A nanobody against a HalOD1 output domain

The surface this nanobody covered was a helix and a neighbouring strand, with their adjoining loops, on a HalOD1 output domain-containing protein from Halobaculum sp. DT92. Everything said here about structures and binding was computed, and none of it was measured.

The target, possibly one domain of that protein: MIVPNGGHGTRERLRTPPAHAGEVVRCDPADPDTVVDAVVEAVARASGTEPLALSPLVGVVDPDALGAVLRVATSDSTISFRYHGHDVTVRGDGRVAASDPGA

The starting nanobody: QVQLVESGGSLVQPGGSLRLSCAASGRTSGVKVIGWFRQAPGKEREFVAAIVLEEEILNYADSAKGRFTLSRDNTKNTVYLQMNSLKPDDTAVYYCAAALSIEGVFSPDGYNYWGQGTQVTVSS

The predicted pose of the binder on its target:
């Protein structure tokens, strides 16, 4: 059952929700699979696209290079790269967000 | 074997902007990271920002987040640091550095080659 919040069209059945750039997704930066999942989810939310419809992350950024940076990142670090037309940020404390293109 | 030349350091007022350039020359094919560090008088050299060149993974210290932006000129082996909303605490000598591996990206000890530095002074 859906209880809307301020007329957002908060129905949670099969409709694609409105895009929400900048929404934080959490990951464990020590676990690369959680990082990949969070990146894909953040961009899916920012673009209003289903995760399976996005280009695979591995085709855009070398996961070994991303993992190498994250292994040495501190909680204060911010790591960025481009994916699916968005700037993705990953913080060393596990916060992942995607911005609108050009933001 | 890798030479790095910084430029763009200047005196600016608080709230101002500067763009620093780091031009790399010599045997650059093995360089994986270009980083920016800074050193204020009496302090240790500290990480500011770095780019993993092939993947264009950008890395920022918390003090630089939201104010500083890395970019590169694909045709010139040049990396830029755009610095906006400058504060007196940003006053330092800024150094460009090159690393042959990614694992040391956040530490001065991970960098193999260093430029001479360019002075940035933020003062009213």
């Amino acid at each position: 059952m859906i209880v809307p919040n301020g007329g957002h069209g908060t129905r949670e059945r099969l409709r694609t929700p409105p895009a929400h750039a900048g929404e934080v997704v959490r990951c464990d930066p020590a676990d690369p699979d959680t990082v990949v999942d969070a990146v894909v989810e953040a961009v899916a939310r920012a673009s209003g696209t289903e995760p399976l419809a996005l280009s695979p992350l591995v085709g855009v950024v070398d996961p070994d290079a991303l993992g190498a940076v994250l292994r040495v990142a501190t909680s204060d670090s911010t790591i960025s790269f481009r994916y699916h037309g968005h700037d993705v940020t990953v913080r060393g404390d596990g916060r992942v967000a995607a911005s609108d293109p050009g933001a | 074997q890798v030479q790095l030349v910084e430029s763009g350091g200047s005196l600016v007022q608080p709230g101002g902007s500067l763009r620093l350039s780091c031009a790399a020359s010599g045997r650059t094919s093995g360089v994986k990271v270009i980083g920016w560090f800074r050193q204020a008088p009496g302090k240790e050299r500290e990480f500011v920002a770095a780019i993993v060149l092939e993947e264009e993974i950008l890395n920022y210290a918390d003090s630089a987040k939201g104010r500083f932006t890395l970019s590169r000129d694909n045709t010139k082996n040049t990396v830029y640091l755009q610095m906006n909303s400058l504060k007196p605490d940003d006053t330092a000598v800024y150094y460009c550095a090159a690393a042959l591996s990614i694992e040391g990206v956040f530490s001065p000890d991970g960098y193999n080659y260093w430029g001479q530095g360019t002075q940035v002074t933020v003062s009213s």

Residues are numbered sequentially along each chain, without an antibody numbering scheme. The target's helix offered small and hydrophobic side chains, Ala65, Leu66, Ala68, Val69 and Val72, with Val61 and Asp62 just before them. A loop carrying Ala73, Asp76 and Ser77 led into the strand from Thr78 to Phe81.

At the start, the binder's CDR2 loop laid Glu55 and Ile57 against the beginning of the helix, while CDR3 placed Ile102 and Phe106 further along. The binder's Leu58 and Tyr60 made backbone hydrogen bonds with the target strand, and its framework Asp62 formed a salt bridge with target Arg91.

1. The first variant, E56D/I57M/N59S, was predicted to bind better than the start and became the working design. All three mutations lay in CDR2. Asp56, like the glutamate before it, only brushed target Ser80 and Phe81. Met57 kept isoleucine's contacts with target Val61, Ala65 and Leu66, and its longer, flexible chain also reached Ile79 and Phe81. Ser59 hydrogen-bonded to the backbone of target Thr78, which asparagine had merely grazed. The binder's Tyr60 lost its backbone bond to that threonine, and its Lys65 settled against it. This comparison alone could not divide the credit.

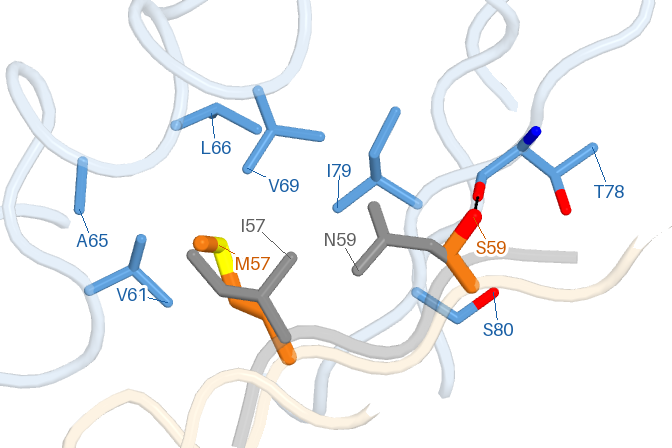
I57M and N59S near target Ala65, Leu66, Thr78 and Ile79, with old side chains in gray, new ones in orange and target residues in blue. The close-ups each come from a single predicted structure, whose polar contacts are dashed; the description keeps to bonds found in a majority of the models.

2. With I102N/F106I in CDR3, the modelled interaction got much weaker, and the variant could not be placed reliably on the target. Ile102 had rested against target Ala65, Ala68 and Val69, and Phe106 against Val69, Val72, Ala73 and Ser77. A polar amide on that greasy helix, the loss of a broad ring, or both could have been responsible. The working design stood.

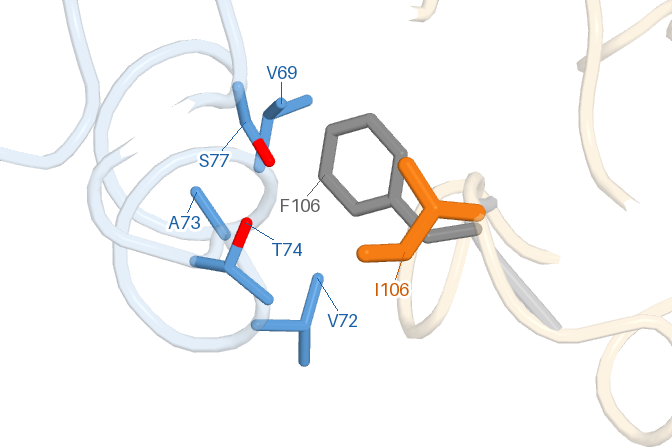
F106I near target Val69, Val72, Ala73 and Ser77, with the variant laid onto the earlier design's pose.

3. I102L/E103S/F106Y was also predicted to bind far worse and was dropped. With no dependable complex, only the old contacts offered clues. Leucine changed the branching at position 102, serine shortened a side chain that had leaned on target Ala68, and tyrosine brought a hydroxyl to a largely nonpolar patch. Any of these might have mattered.

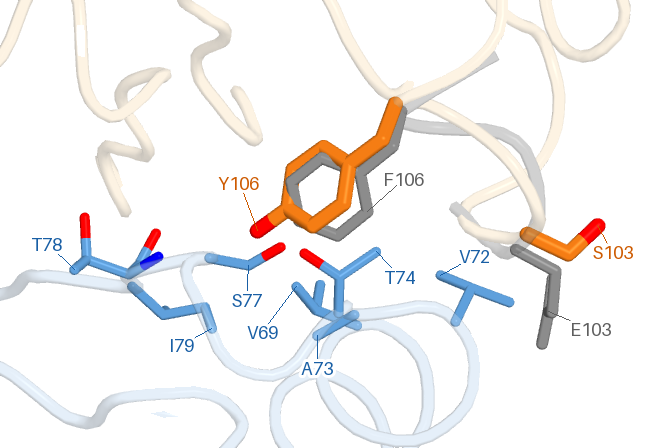
E103S and F106Y with target Val69, Val72, Ala73 and Ser77, the variant superimposed on the earlier design's pose.

4. The combination V52I/E55T/F106Y was predicted to weaken binding sharply, leaving its position uncertain, and was not kept. The binder's Val52 had only skimmed target Val69, whereas Glu55 had lain against Val61, Asp62 and Ala65. Threonine removed a negative charge near the target's aspartate, but it also had less reach. Tyr106 was again a suspect.

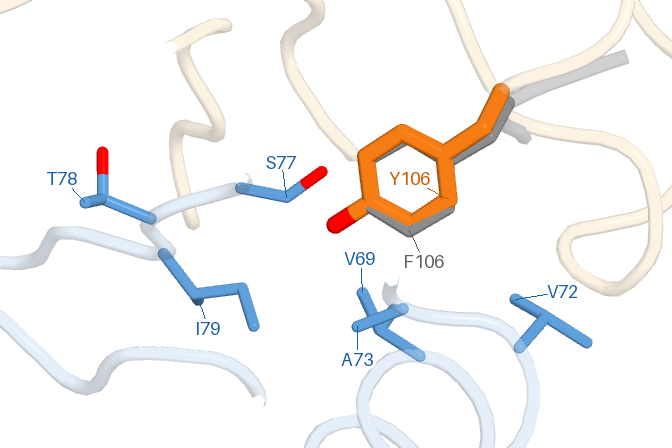
F106Y beside target Val69, Val72, Ala73 and Ser77.

5. D56S/F106L made the modelled interaction much weaker too, gave no trustworthy arrangement, and was set aside. Because the binder's Asp56 had hardly met the target, the likelier cause was Leu106, which is hydrophobic but lacks the flat face that had spanned target Val69 to Ser77. The pair did not prove that.

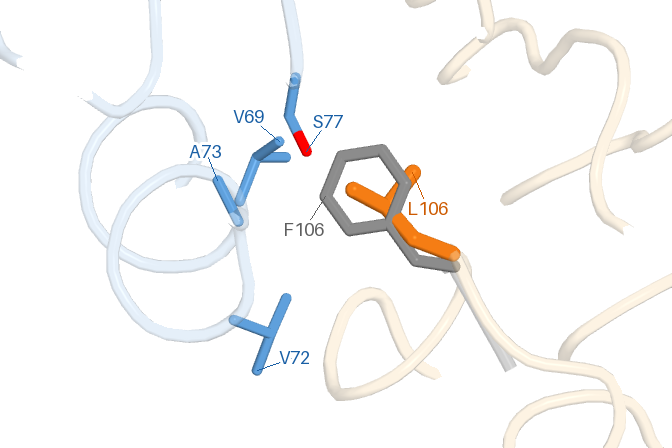
F106L, overlaid on the earlier design's pose, among target Val69, Val72, Ala73 and Ser77.

6. For S59G/V105A/F106Y, the prediction was far worse binding, with no settled complex, so the working design remained. Glycine removed the binder's hydroxyl beside target Thr78, and alanine trimmed a marginal contact with Val69 and Val72. Every variant carrying Tyr106 had fared badly, though always with other mutations present.

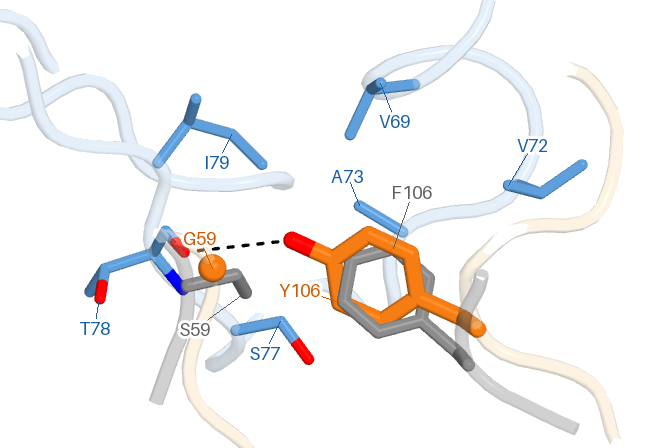
F106Y and S59G with target Val69, Val72, Thr78 and Ile79.

7. The single mutation L58Q left predicted binding about the same and was not adopted. Glutamine made the same backbone hydrogen bond to target Ser80 as leucine. A bond between main chains needs no particular side chain, which probably explained the tolerance.

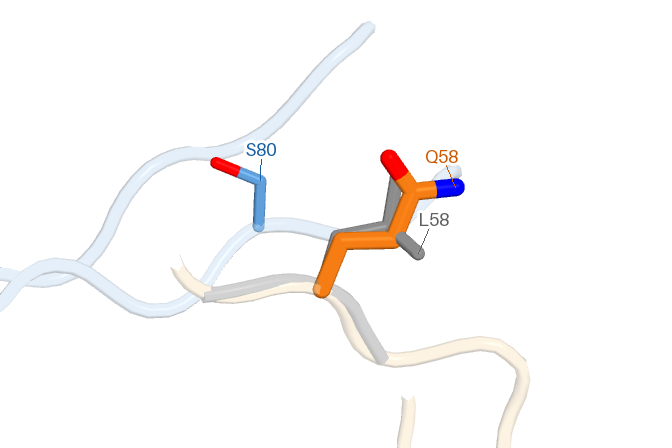
L58Q next to target Ser80.

8. Next door, S59Y was predicted to bind far worse and was discarded. The model found no convincing placement for it. Serine had held its hydroxyl close to the backbone of target Thr78, while tyrosine carries one at the far end of a bulky ring, probably too large for this spot.

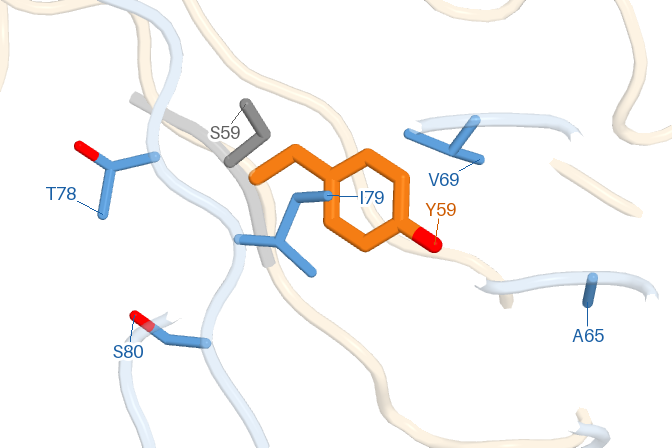
S59Y among target Ala65, Val69, Thr78, Ile79 and Ser80.

9. V52I on its own was predicted to strengthen binding, and it joined the working design. This CDR2 residue still brushed target Val69 and now also grazed Ile79, while the binder's Glu55 and Met57 drew away from target Val61. The extra carbon may have filled a little hydrophobic space, though such light contacts explained the gain only partly. The mutation had evidently been hidden by its companions in variant 4.

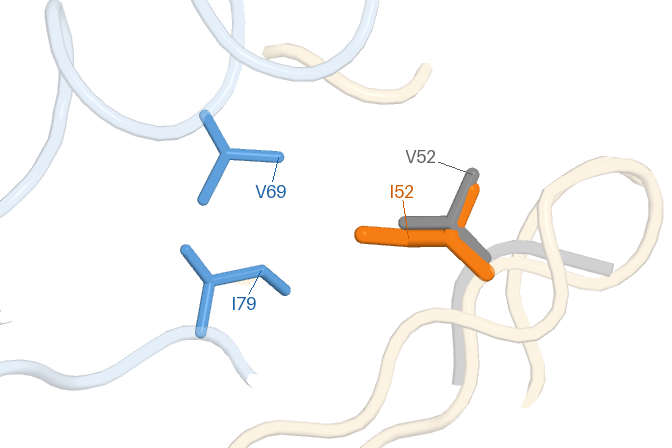
V52I with target Val69 and Ile79.

10. With S59G alone, the modelled interaction got much weaker, and serine stayed. Glycine lost the hydrogen bond to target Thr78 and kept only faint contact with it and Ile79. The binder's Lys65 also lost a hydrogen bond to the backbone of target Asp76. Ile52 moved closer to target Val69, and Glu55 and Met57 returned to Val61, but this apparently could not replace the serine's anchor.

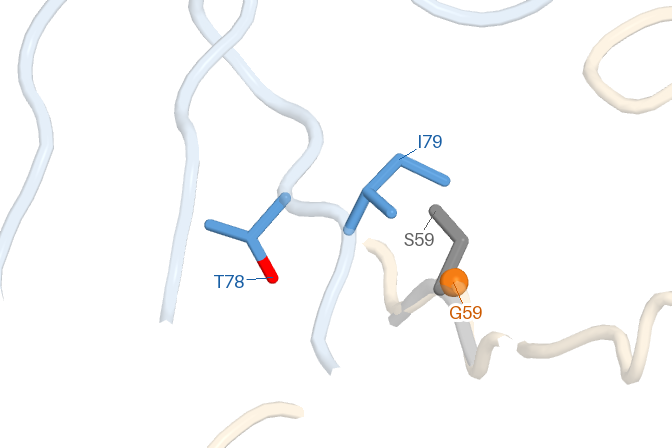
S59G by target Thr78 and Ile79, with the old binder laid onto the new pose.

11. F106W was predicted to bind about as well as the working design, which kept phenylalanine. Tryptophan covered the same target residues, Val69, Val72, Ala73 and Ser77, so the patch seemed to have room for a larger aromatic. The bond from binder Lys65 to target Asp76 vanished here too, suggesting that it mattered little.

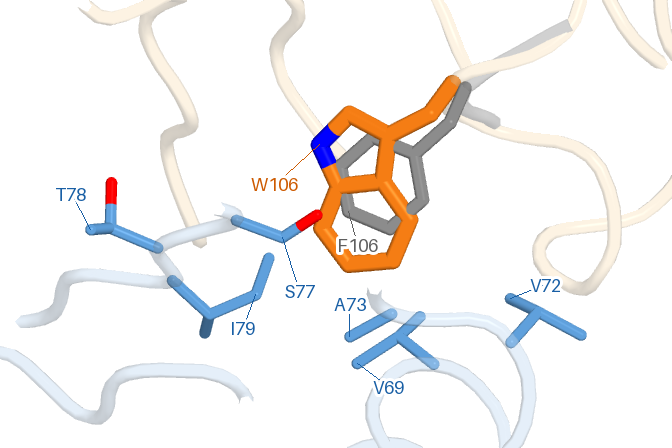
F106W against target Val69, Val72, Ala73 and Ser77.

12. Pairing L58Q/F106W made no real difference to the modelled interaction, and the pair was not retained. Gln58 preserved the backbone bond to target Ser80, and Trp106 matched phenylalanine's contacts. The binder's Glu55 eased off target Asp62, and its Lys65 let go of Asp76, at no evident cost.

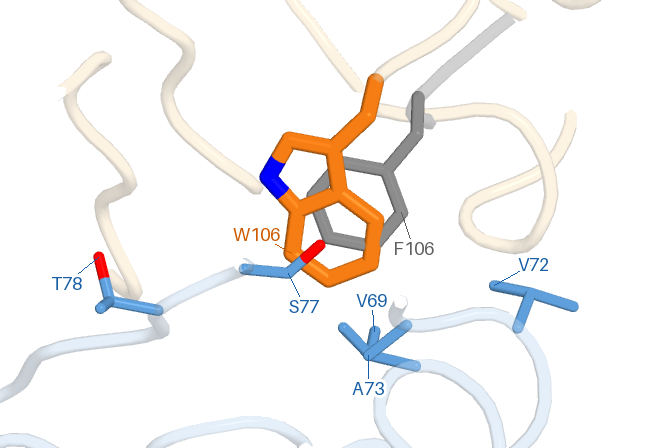
F106W in the paired variant, with target Val69, Val72, Ala73, Ser77 and Thr78.

13. S59N, which restored the starting residue, was predicted to weaken binding greatly and was rejected. Asparagine leaned on target Ile79 without serine's bond to Thr78. The binder's Tyr60 regained its backbone bond to that threonine, while Met57 shifted toward target Val69 and away from Ala65 and Phe81. With the glycine and tyrosine results, this suggested that position 59 needed both small size and a well-placed hydroxyl.

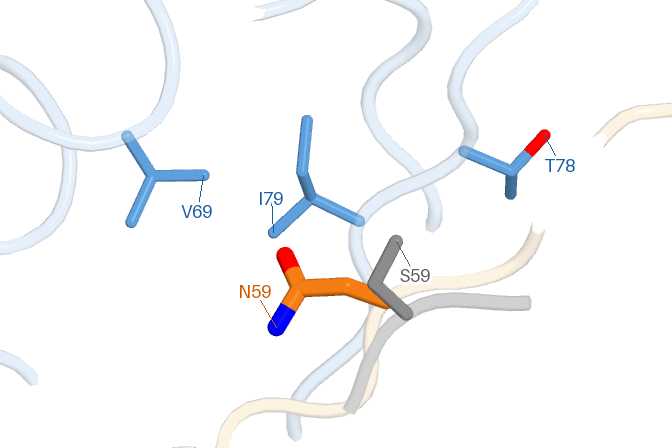
S59N near target Val69, Thr78 and Ile79.

14. M57L/E103Y/V105E was predicted to bind far worse, yielded no reliable complex, and went no further. The binder's Met57 had bridged target Ala65 and Leu66 on the helix to Ile79 and Phe81 on the strand, a span that branched leucine might not manage. Tyr103 added bulk by target Ala68, and Glu105 put a charge near Val72. Their effects could not be separated.

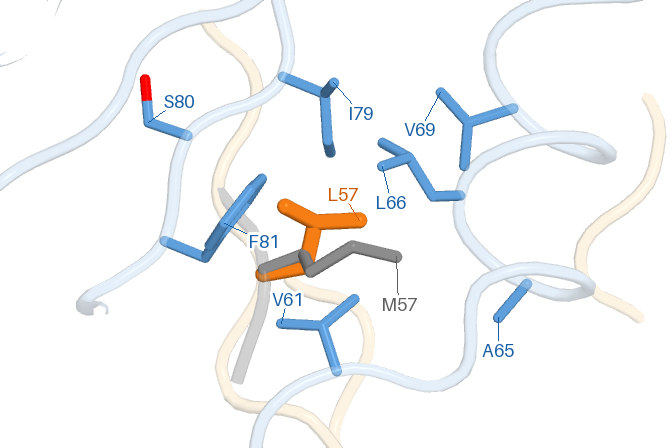
M57L among target Ala65, Leu66, Ile79 and Phe81, with the variant placed on the earlier design's pose.

15. With G104V/F106W, the modelled interaction got stronger, and both mutations entered the working design. Trp106 covered the familiar patch, and Val104, like glycine, made no lasting target contact. The binder's Glu55 gained a hydrogen bond to the backbone of target Asp62, while Lys65 lost its bond to Asp76. Since F106W alone had been neutral, the gain pointed to Val104, by itself or together with tryptophan. It may have stiffened CDR3, but the contacts did not establish that.

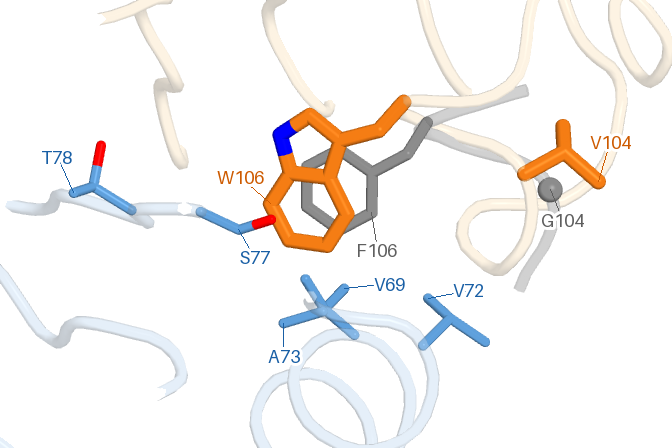
F106W and G104V with target Val69, Val72, Ala73 and Ser77.

16. A large predicted weakening of binding followed I102K, so isoleucine was kept. The variant had no well-defined position on the target. Ile102 had sat against target Ala65 and Val69, which offer nothing to balance a charge. Lysine probably suited that nonpolar surface poorly, as asparagine may have in variant 2.

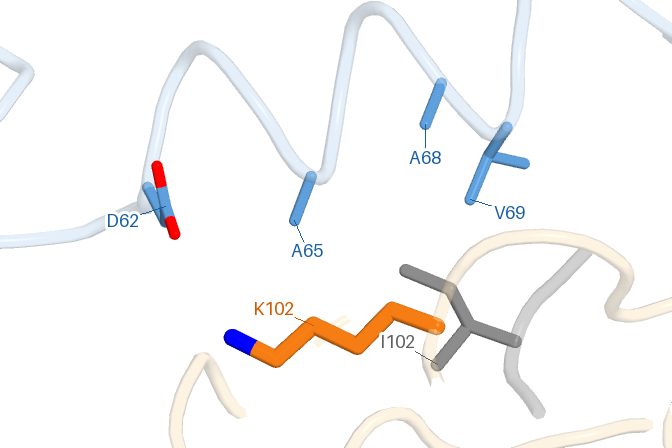
I102K near target Asp62, Ala65, Ala68 and Val69.

17. L58N/W106I was predicted to bind much worse and was not carried forward. Asn58 kept the backbone bond to target Ser80, but Ile106 held only Val72, giving up Val69, Ala73 and Ser77. The binder's Ser59 lost its bond to target Thr78 as Tyr60 regained one, and new contacts with target Ala68 and Asp76 did not appear to compensate. Losing the ring was the likelier cause, although asparagine was never tested alone.

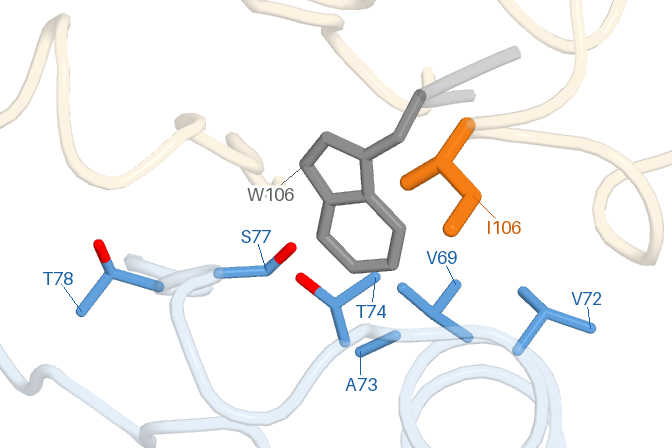
W106I with target Val69, Val72, Ala73 and Ser77.

18. E55I made the modelled interaction far weaker, and glutamate stayed. Isoleucine lay against target Val61, Asp62 and Ala65 and removed the like-charge pairing with Asp62, but it could not hydrogen-bond to that residue's backbone. The binder's Ile102 also gained contact with target Ala68, and Trp106 with Ile79. The lost polar bond apparently outweighed both the added packing and the relief of repulsion.

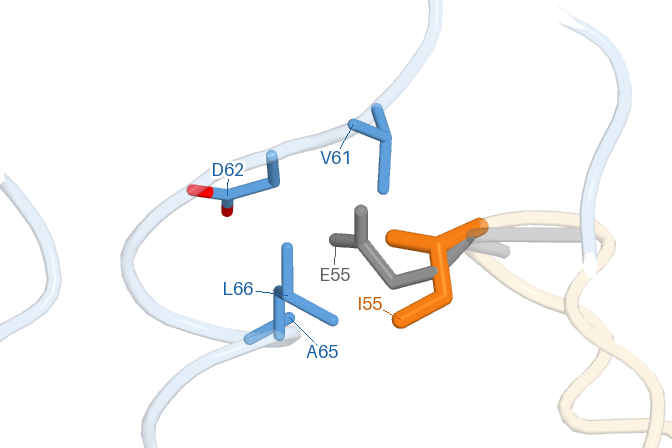
E55I by target Val61, Asp62, Ala65 and Leu66, with the old binder superimposed on the new pose.

The best design overall was variant 15, carrying V52I/E56D/I57M/N59S/G104V/F106W. It was predicted to bind far better than the start, with a confidently modelled interface.

Its sequence: QVQLVESGGSLVQPGGSLRLSCAASGRTSGVKVIGWFRQAPGKEREFVAAIILEEDMLSYADSAKGRFTLSRDNTKNTVYLQMNSLKPDDTAVYYCAAALSIEVVWSPDGYNYWGQGTQVTVSS

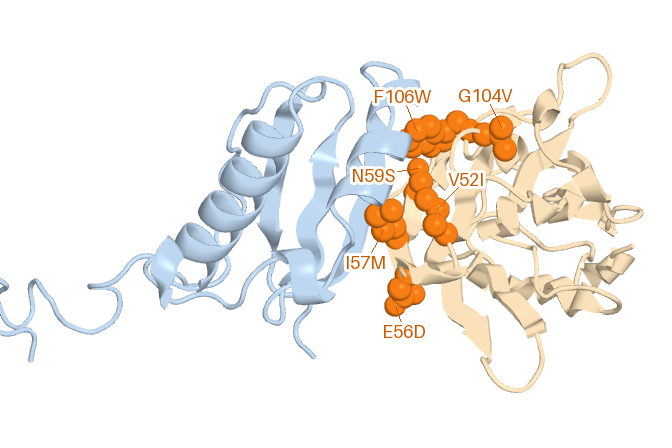
The whole final complex, with the target in pale blue, the binder in pale orange and side chains that differ from the start as orange spheres.

So what did this target want from a binder? Along the helix, the predictions favored hydrophobic cover: phenylalanine or tryptophan at binder position 106 over target Val69, Val72, Ala73 and Ser77, and isoleucine at 102 against Ala65 and Val69. Methionine at 57 bridged helix and strand, though it was never tested alone. Isoleucine at 52 and valine at 104, the latter alongside Trp106, were favored despite little or no direct contact.

Around that cover, the predictions favored hydrogen bonds to the target's backbone: from Ser59 to target Thr78, from Glu55 to target Asp62, and from the main chain of position 58, whether leucine or glutamine, to target Ser80. The starting salt bridge to target Arg91 did not survive in the best design.

They argued against glycine, asparagine or tyrosine at binder position 59, lysine at 102, and isoleucine at 55, even though it removed a like charge. Tyrosine, leucine and isoleucine at 106 also looked worth avoiding, with the caution that each was seen only alongside other mutations.